# Fitting a nanobody to a charged sheet on an EssD-like domain

How do you grip a surface covered in charge? This site, on a type VII secretion system EssD-like domain-containing protein from Actinomycetes, combines arginine-rich strands with aspartate-bearing loops. Such side chains are comfortable in water, so a binder must repay them for any water it displaces.

Target sequence: MKKNHSYTAGEHNYRYRTDANGRIDRVQADNLYLTNREKRLRHDPDTPGKLPGDHAGHLIGDRFGGSPEIDNLVSQLSTHNLSTFKTLENRWAAALEKGGTVTDVEIRIVSDASGRPTSFRVRSIIDGVKSNLRFDQ

Starting nanobody: QVQLVESGGGLVQVGGSLRLSCVVSGSIESGYVLGWYRQAPGKRREMVADIYSSGYTDYAGSVKGRFTISRDNAKKTSYLQMNNVKPEDTGVYYCRLEYFDDYWGQGTQVTVSS

In silico complex, binder last:
Amino acid sequence: MKKNHSYTAGEHNYRYRTDANGRIDRVQADNLYLTNREKRLRHDPDTPGKLPGDHAGHLIGDRFGGSPEIDNLVSQLSTHNLSTFKTLENRWAAALEKGGTVTDVEIRIVSDASGRPTSFRVRSIIDGVKSNLRFDQ
Amino acid sequence: QVQLVESGGGLVQVGGSLRLSCVVSGSIESGYVLGWYRQAPGKRREMVADIYSSGYTDYAGSVKGRFTISRDNAKKTSYLQMNNVKPEDTGVYYCRLEYFDDYWGQGTQVTVSS
Repeated sequence: MKKNHSYTAGEHNYRYRTDANGRIDRVQADNLYLTNREKRLRHDPDTPGKLPGDHAGHLIGDRFGGSPEIDNLVSQLSTHNLSTFKTLENRWAAALEKGGTVTDVEIRIVSDASGRPTSFRVRSIIDGVKSNLRFDQ
Repeated sequence: QVQLVESGGGLVQVGGSLRLSCVVSGSIESGYVLGWYRQAPGKRREMVADIYSSGYTDYAGSVKGRFTISRDNAKKTSYLQMNNVKPEDTGVYYCRLEYFDDYWGQGTQVTVSS
């Protein structure tokens, strides 16, 4: 990806930044929204097959209108950490589907020289309650 | 480029009140967190309060119930209302902006005297 670059992606123009190596290190959303396409939300939230690696996933899932492309992808996550992140995404979706809110979302990723994520942090406010997810690998 | 300018610091008596302001300038529209941190002599800089773009607020336990953070998005300004100040509130207060990276002001001195 382009180095040291800020951009928007997905249906709702969520904000992204790349580091000096062209890897995504920040994602921000003032408000998280459900996708405008109900079918797309239900059958393609995790289609990581575009990049080689152990495990890959979308930073903002398709059910929230995230892009299916590499501009919204993180790779080389352990099975446990990917599962932990998906659990948070399910909490987001549950809140939004009940007419609640998910706000002030920030994803921070620190990677080593090889591009493997070493720190992954997600902050969100789910129905007015702060939620933090952190893992290292 | 984002710049932060703090104001409102000074001398305040124990139990008194003081209001700090931080004005944000530069090309930034929304989606940033505003906060206040402080550093007492010989101590590390510590969080005092954050206010998110949604209006959600978070406070250090030592100031909860005494300090109130607020923001005016139209003016790109955050405020820290400091009530019932104590000697331990003395320090340099820094405005913080989080938007991908952390940005800091130069700080404003608050001195609580008896």

Numbering runs sequentially along each chain, not by an antibody scheme. All structures here are computed, and all effects on binding are predicted from them rather than measured. Each step applies one or more swaps to the incumbent, the best design so far.

## Step 1: S30K

How does S30K change affinity for the target?

Result: Predicted affinity stays about the same, and the starting design remains the incumbent. In CDR1, S30 hydrogen-bonds to target D30. Lysine could in principle pair with that acid, but it only grazes target D30 and R15. The serine's bond therefore seems to be worth little.

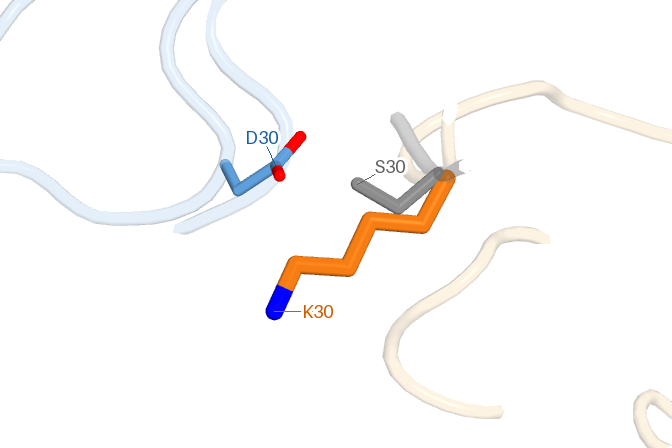
S30K beside target D30, with the old side chain gray, the new one orange and target residues blue. These views use one predicted model apiece and draw its polar contacts as dashes; the text goes by what most predictions agree on, which may be fewer bonds.

## Step 2: E29W and Y99H

Is binding better after E29W and Y99H, or not?

Result: It is predicted to be worse. Binder E29 has no steady target contact, whereas Y99 in CDR3 lies against target R15 and hydrogen-bonds to it. Histidine may replace that contact poorly, but the variant has no reliable bound structure, and either swap could be responsible.

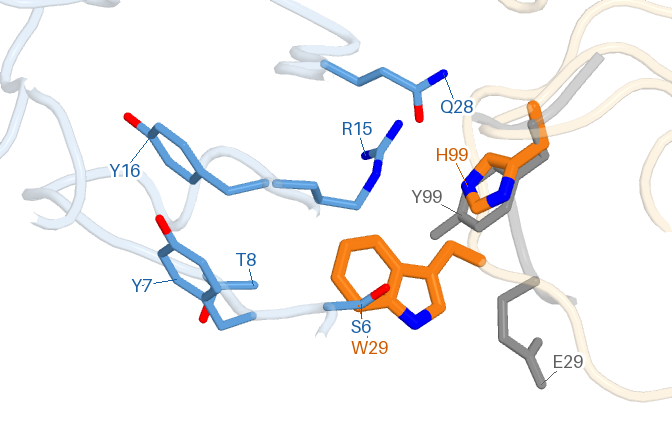
Y99H and E29W, with target S6, R15, Y16 and Q28.

## Step 3: G31K and D102A

If you tried G31K and D102A, what would you anticipate?

Result: A decline in predicted binding. Binder G31 just brushes target R15 and D30, and binder D102 makes no lasting contact. The variant cannot be placed with confidence. Lysine may crowd CDR1, though the alanine's share is unknown.

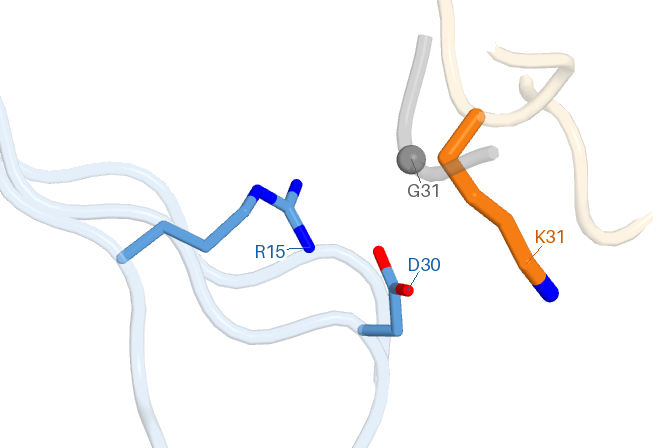
G31K near target R15 and D30.

## Step 4: S53A and F100Y

What do S53A and F100Y do to binding?

Result: They impair modelled binding and leave the docking uncertain. Alanine removes the CDR2 hydroxyl that bonds to target D104. Tyrosine adds a hydroxyl to a CDR3 ring nestled among target R15, Y16, R17, R26 and Q28. Either could be costly.

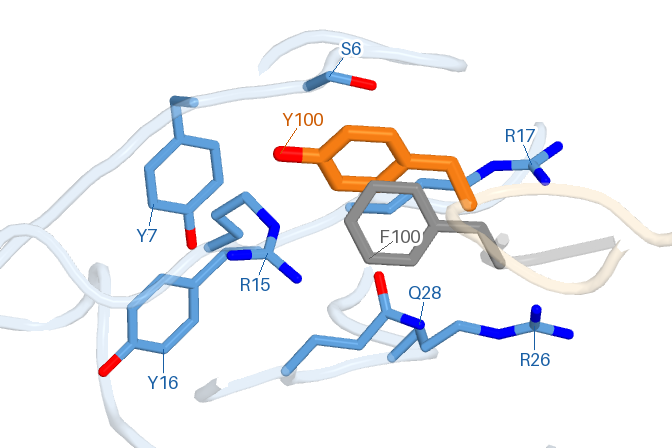
F100Y among target R15, Y16, R17, R26 and Q28.

## Step 5: S53W and Y56S

If the binder carried S53W and Y56S, would it bind more strongly?

Result: No, binding is expected to weaken, and no convincing complex emerges. Tryptophan replaces the serine that bonds to target D104, while Y56S removes a CDR2 ring resting on target I125 and K130. Added bulk and lost packing cannot be separated here.

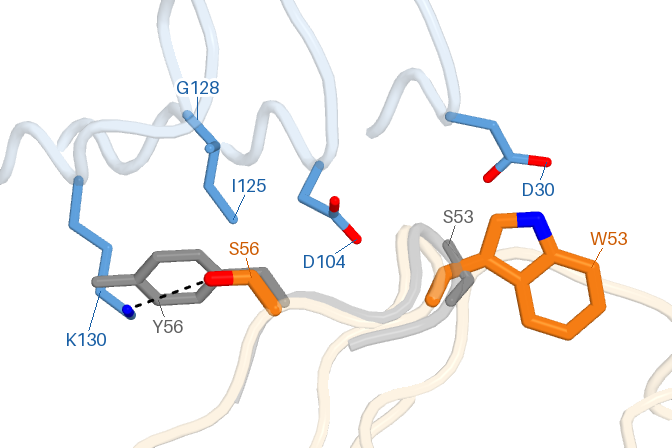
Y56S and S53W, with target D30, D104, I125 and K130.

## Step 6: S30G and Y52F

How do S30G and Y52F change affinity?

Result: They raise predicted affinity greatly, and this design becomes the incumbent. In CDR2, F52 keeps the tyrosine's packing against target D104, R123 and I125 but loses its hydrogen bond to target K130. Binder G30 likewise gives up the serine's bond to target D30.

Two backbone hydrogen bonds appear elsewhere, from binder G31 to target D30 and from binder Y99 to target Q28. Trimming these side chains may let the loops settle more snugly, although neither swap can be credited alone.

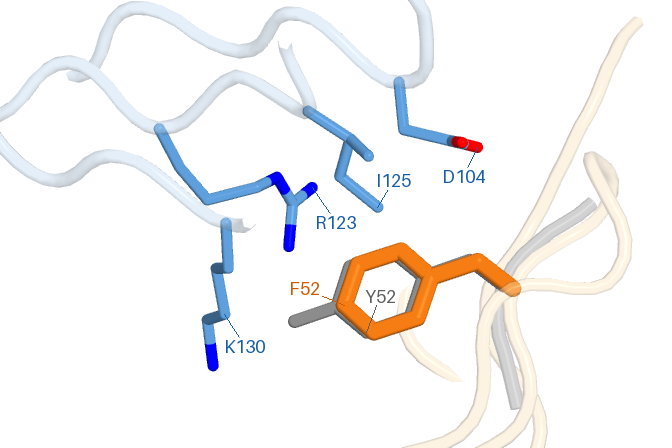
Y52F beside target D104, R123, I125 and K130.

## Step 7: G31D

Is binding better after G31D, or not?

Result: It is predicted to be far worse. The incumbent's G31 bonds through its backbone to target D30, and the variant finds no dependable fit. Aspartate plausibly brings both crowding and repulsion to this close approach.

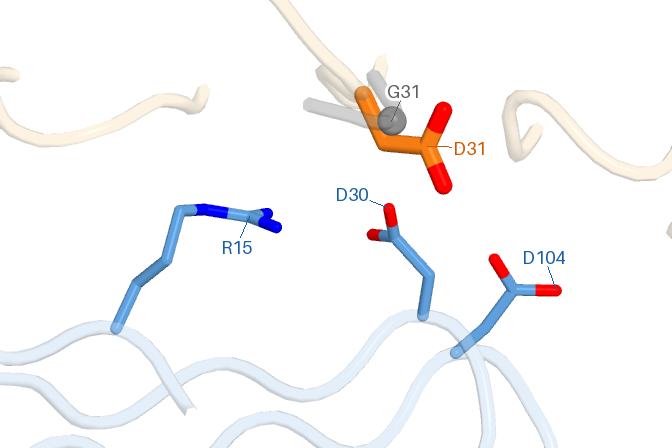
G31D near target R15, D30 and D104.

## Step 8: Y56W and Y99E

What would you anticipate from Y56W with Y99E?

Result: A steep decline in computed binding, with no trustworthy complex. Binder Y56 covers target I125, G128 and K130, while Y99 lies against target R15 and Q28. Glutamate might attract the arginine, but it sacrifices a broad ring, and tryptophan may not fit where tyrosine does.

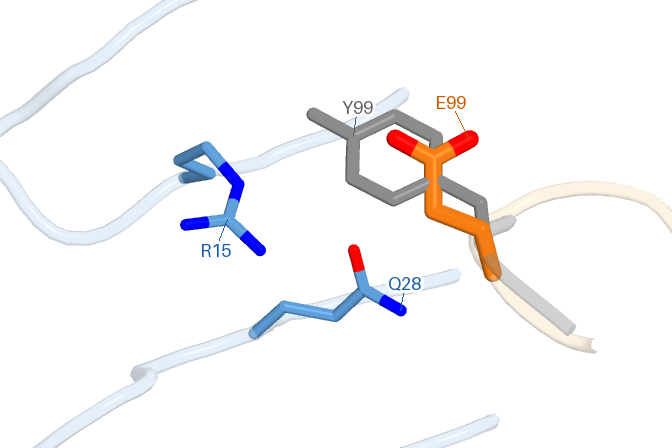
Y99E beside target R15 and Q28.

## Step 9: E98W and F100D

What do E98W and F100D do to binding?

Result: They severely impair predicted binding. Binder E98 forms salt bridges with target R108 and R123, which tryptophan cannot make. Aspartate lacks the surface that F100 spreads across the patch around target R17 and R26. Both losses could matter, but the new contacts are unresolved.

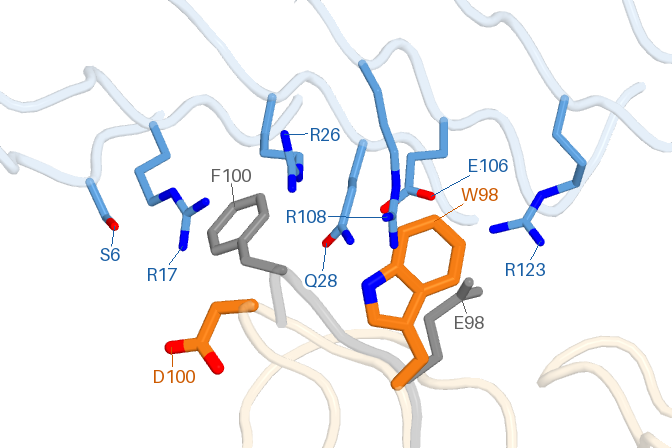
F100D and E98W laid onto the earlier design's pose, with target R17, R26, R108 and R123.

## Step 10: F52M and Y99N

If the binder carried F52M and Y99N, would its grip strengthen?

Result: No, it is expected to weaken sharply. The binder loses one ring against target D104, R123 and I125 and another against target R15 and Q28, and its placement becomes doubtful. Flexible methionine and small, polar asparagine may be poor substitutes for flat surfaces.

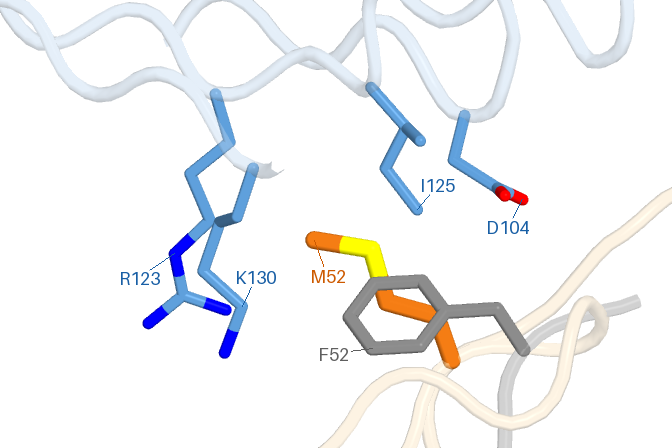
F52M among target D104, R123, I125 and K130.

## Step 11: G30I and S54H

How do G30I and S54H change affinity?

Result: They lower predicted affinity greatly. Binder G30 only skims target R15 and D30, while S54 in CDR2 hydrogen-bonds to target D104. Both replacements are larger, so crowding is plausible, but there is no reliable structure to show where.

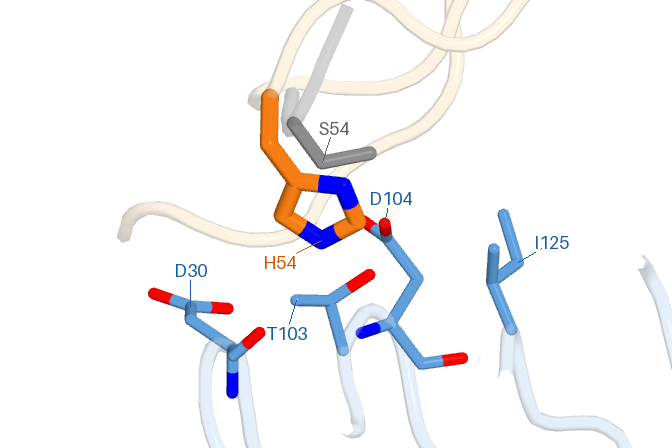
S54H laid onto the earlier design's pose, with target D30, T103, D104 and I125.

## Step 12: S54Y

Is binding better after S54Y, or not?

Result: It is far worse in the prediction, with no settled binding mode. Tyrosine retains a hydroxyl but holds it much farther from the backbone. The bond to target D104 probably depends on serine's short reach, and a ring may not fit here.

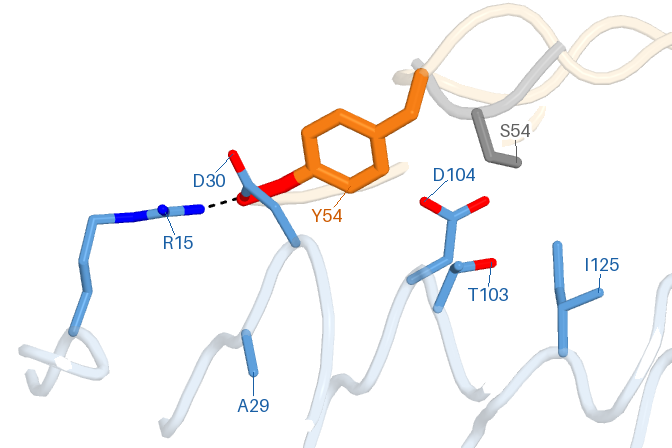
S54Y near target D30, T103, D104 and I125.

## Step 13: E29D and G30S

If you tried E29D and G30S, what would you anticipate?

Result: A large decline in modelled binding, and an uncertain complex. Binder E29 and G30 hardly touch the target around R15, so their contacts do not explain this. Restoring serine may undo a loop shape that glycine allows, but E29D could also contribute.

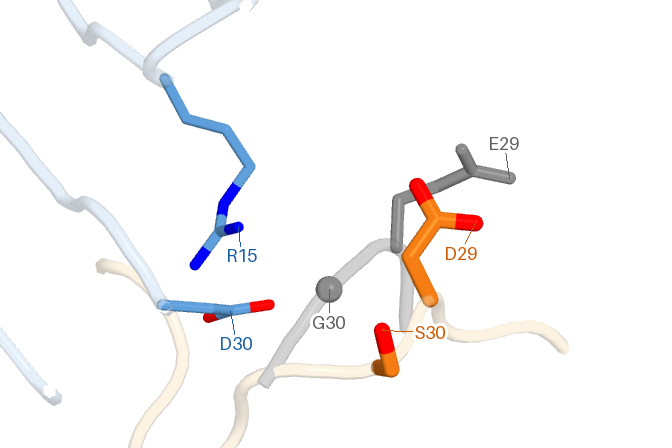
G30S and E29D near target R15 and D30.

## Step 14: G31P

What does G31P do to binding?

Result: It greatly impairs predicted binding, and no credible fit remains. Proline has no backbone NH and restricts how the chain can turn. Either property could disrupt the backbone bond that glycine makes with target D30.

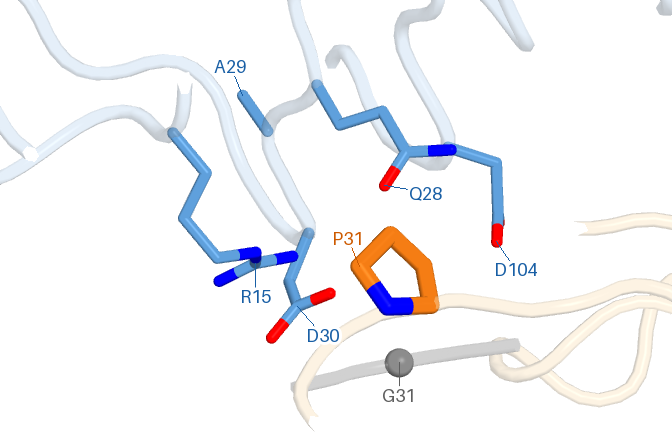
G31P with target R15, Q28, D30 and D104.

## Step 15: S53H

If the binder carried S53H, would it bind more strongly?

Result: Yes, it is predicted to, and S53H joins S30G and Y52F in the incumbent. Serine's side-chain bond to target D104 gives way to backbone bonds from both H53 and S54, while the histidine ring rests against target D30. The gain may come from adding packing while keeping target D104 supplied with hydrogen bonds.

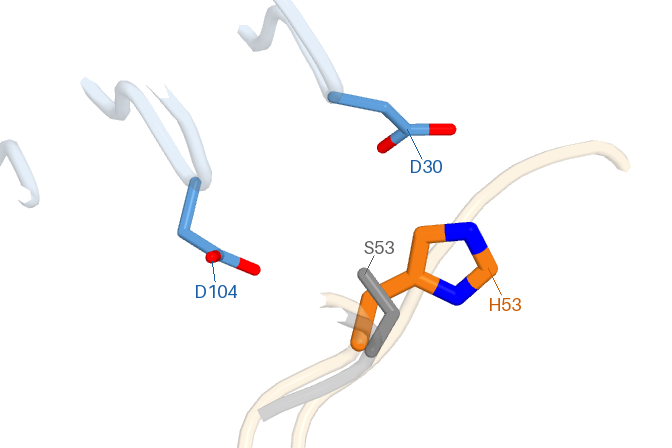
S53H beside target D30 and D104.

## Step 16: F100M

How does F100M change affinity?

Result: It lowers predicted affinity, so F100 stays. Methionine still touches target R15, Y16, R17, R26 and Q28, keeps the backbone bond to R26 and adds one to R17. However, binder Y56 no longer packs against target G128, nor binder Y99 against target Q28. The rigid ring may seat the whole binder better, even though the local contacts look similar.

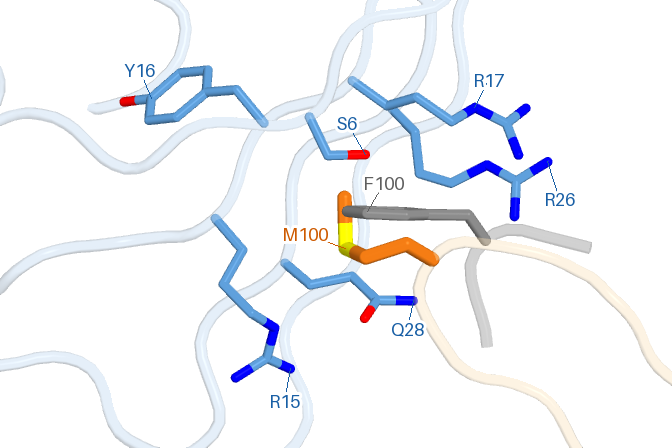
F100M among target R15, Y16, R17, R26 and Q28.

## Step 17: G31S and Y56H

Is binding better after G31S and Y56H, or not?

Result: It is computed to be far worse, with no clear bound arrangement. Serine adds a side chain where the binder's backbone meets target D30. Histidine offers target I125, G128 and K130 a smaller, more polar ring. Either swap could account for the loss.

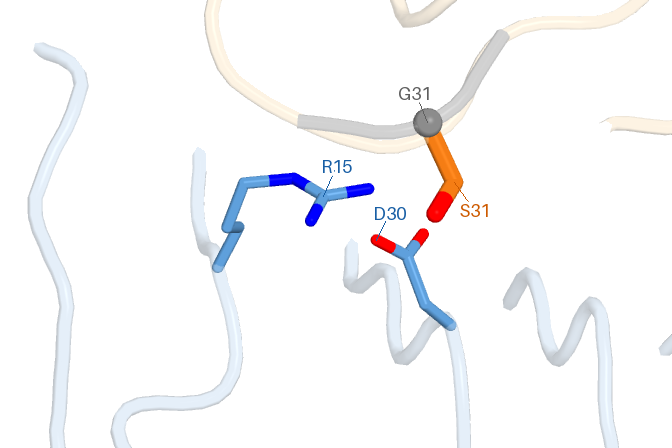
G31S laid onto the earlier design's pose, with target R15 and D30.

## The design with S30G, Y52F and S53H

The best design overall comes from step 15. It has a confidently modelled interface and is predicted to bind far better than the starting nanobody.

Final sequence: QVQLVESGGGLVQVGGSLRLSCVVSGSIEGGYVLGWYRQAPGKRREMVADIFHSGYTDYAGSVKGRFTISRDNAKKTSYLQMNNVKPEDTGVYYCRLEYFDDYWGQGTQVTVSS

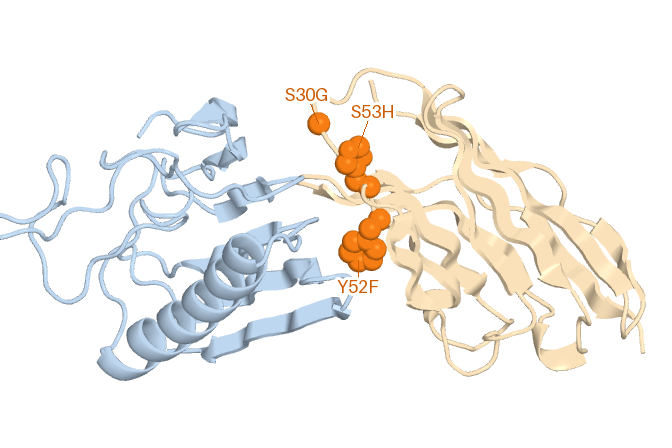
The whole final complex, with the target pale blue, the binder pale orange and the side chains that differ from the start as orange spheres.

## What this target wants

Near the target's acidic loops, the predictions favor backbone hydrogen bonds and carefully sized side chains. Keep binder G31 against target D30, and the short S54 against target T103 and D104. Histidine suits binder position 53, where it touches both aspartates. Binder G30 and F52 are favored as a pair, with the ring lying on target D104 and R123.

Across the strands, the favored design uses aromatic rings, which can lie along the hydrocarbon parts of long polar side chains. Binder F100 covers the patch around target R15, R17 and R26, Y99 meets target Q28, and Y56 covers target I125 and K130. Only F100 is tested alone, so the case for the tyrosines is less direct.

Binder acids complete the interface through salt bridges: D58 with target K130, E98 with target R108 and R123, and D101 with target R17. No step isolates their value.

The predictions argue against replacing G31, putting a ring at binder position 54, or exchanging F100 for a flexible chain. Nor do they support choosing swaps by charge alone, since both designs that trade a ring for an acid near the target's arginines fare far worse, albeit alongside a second swap.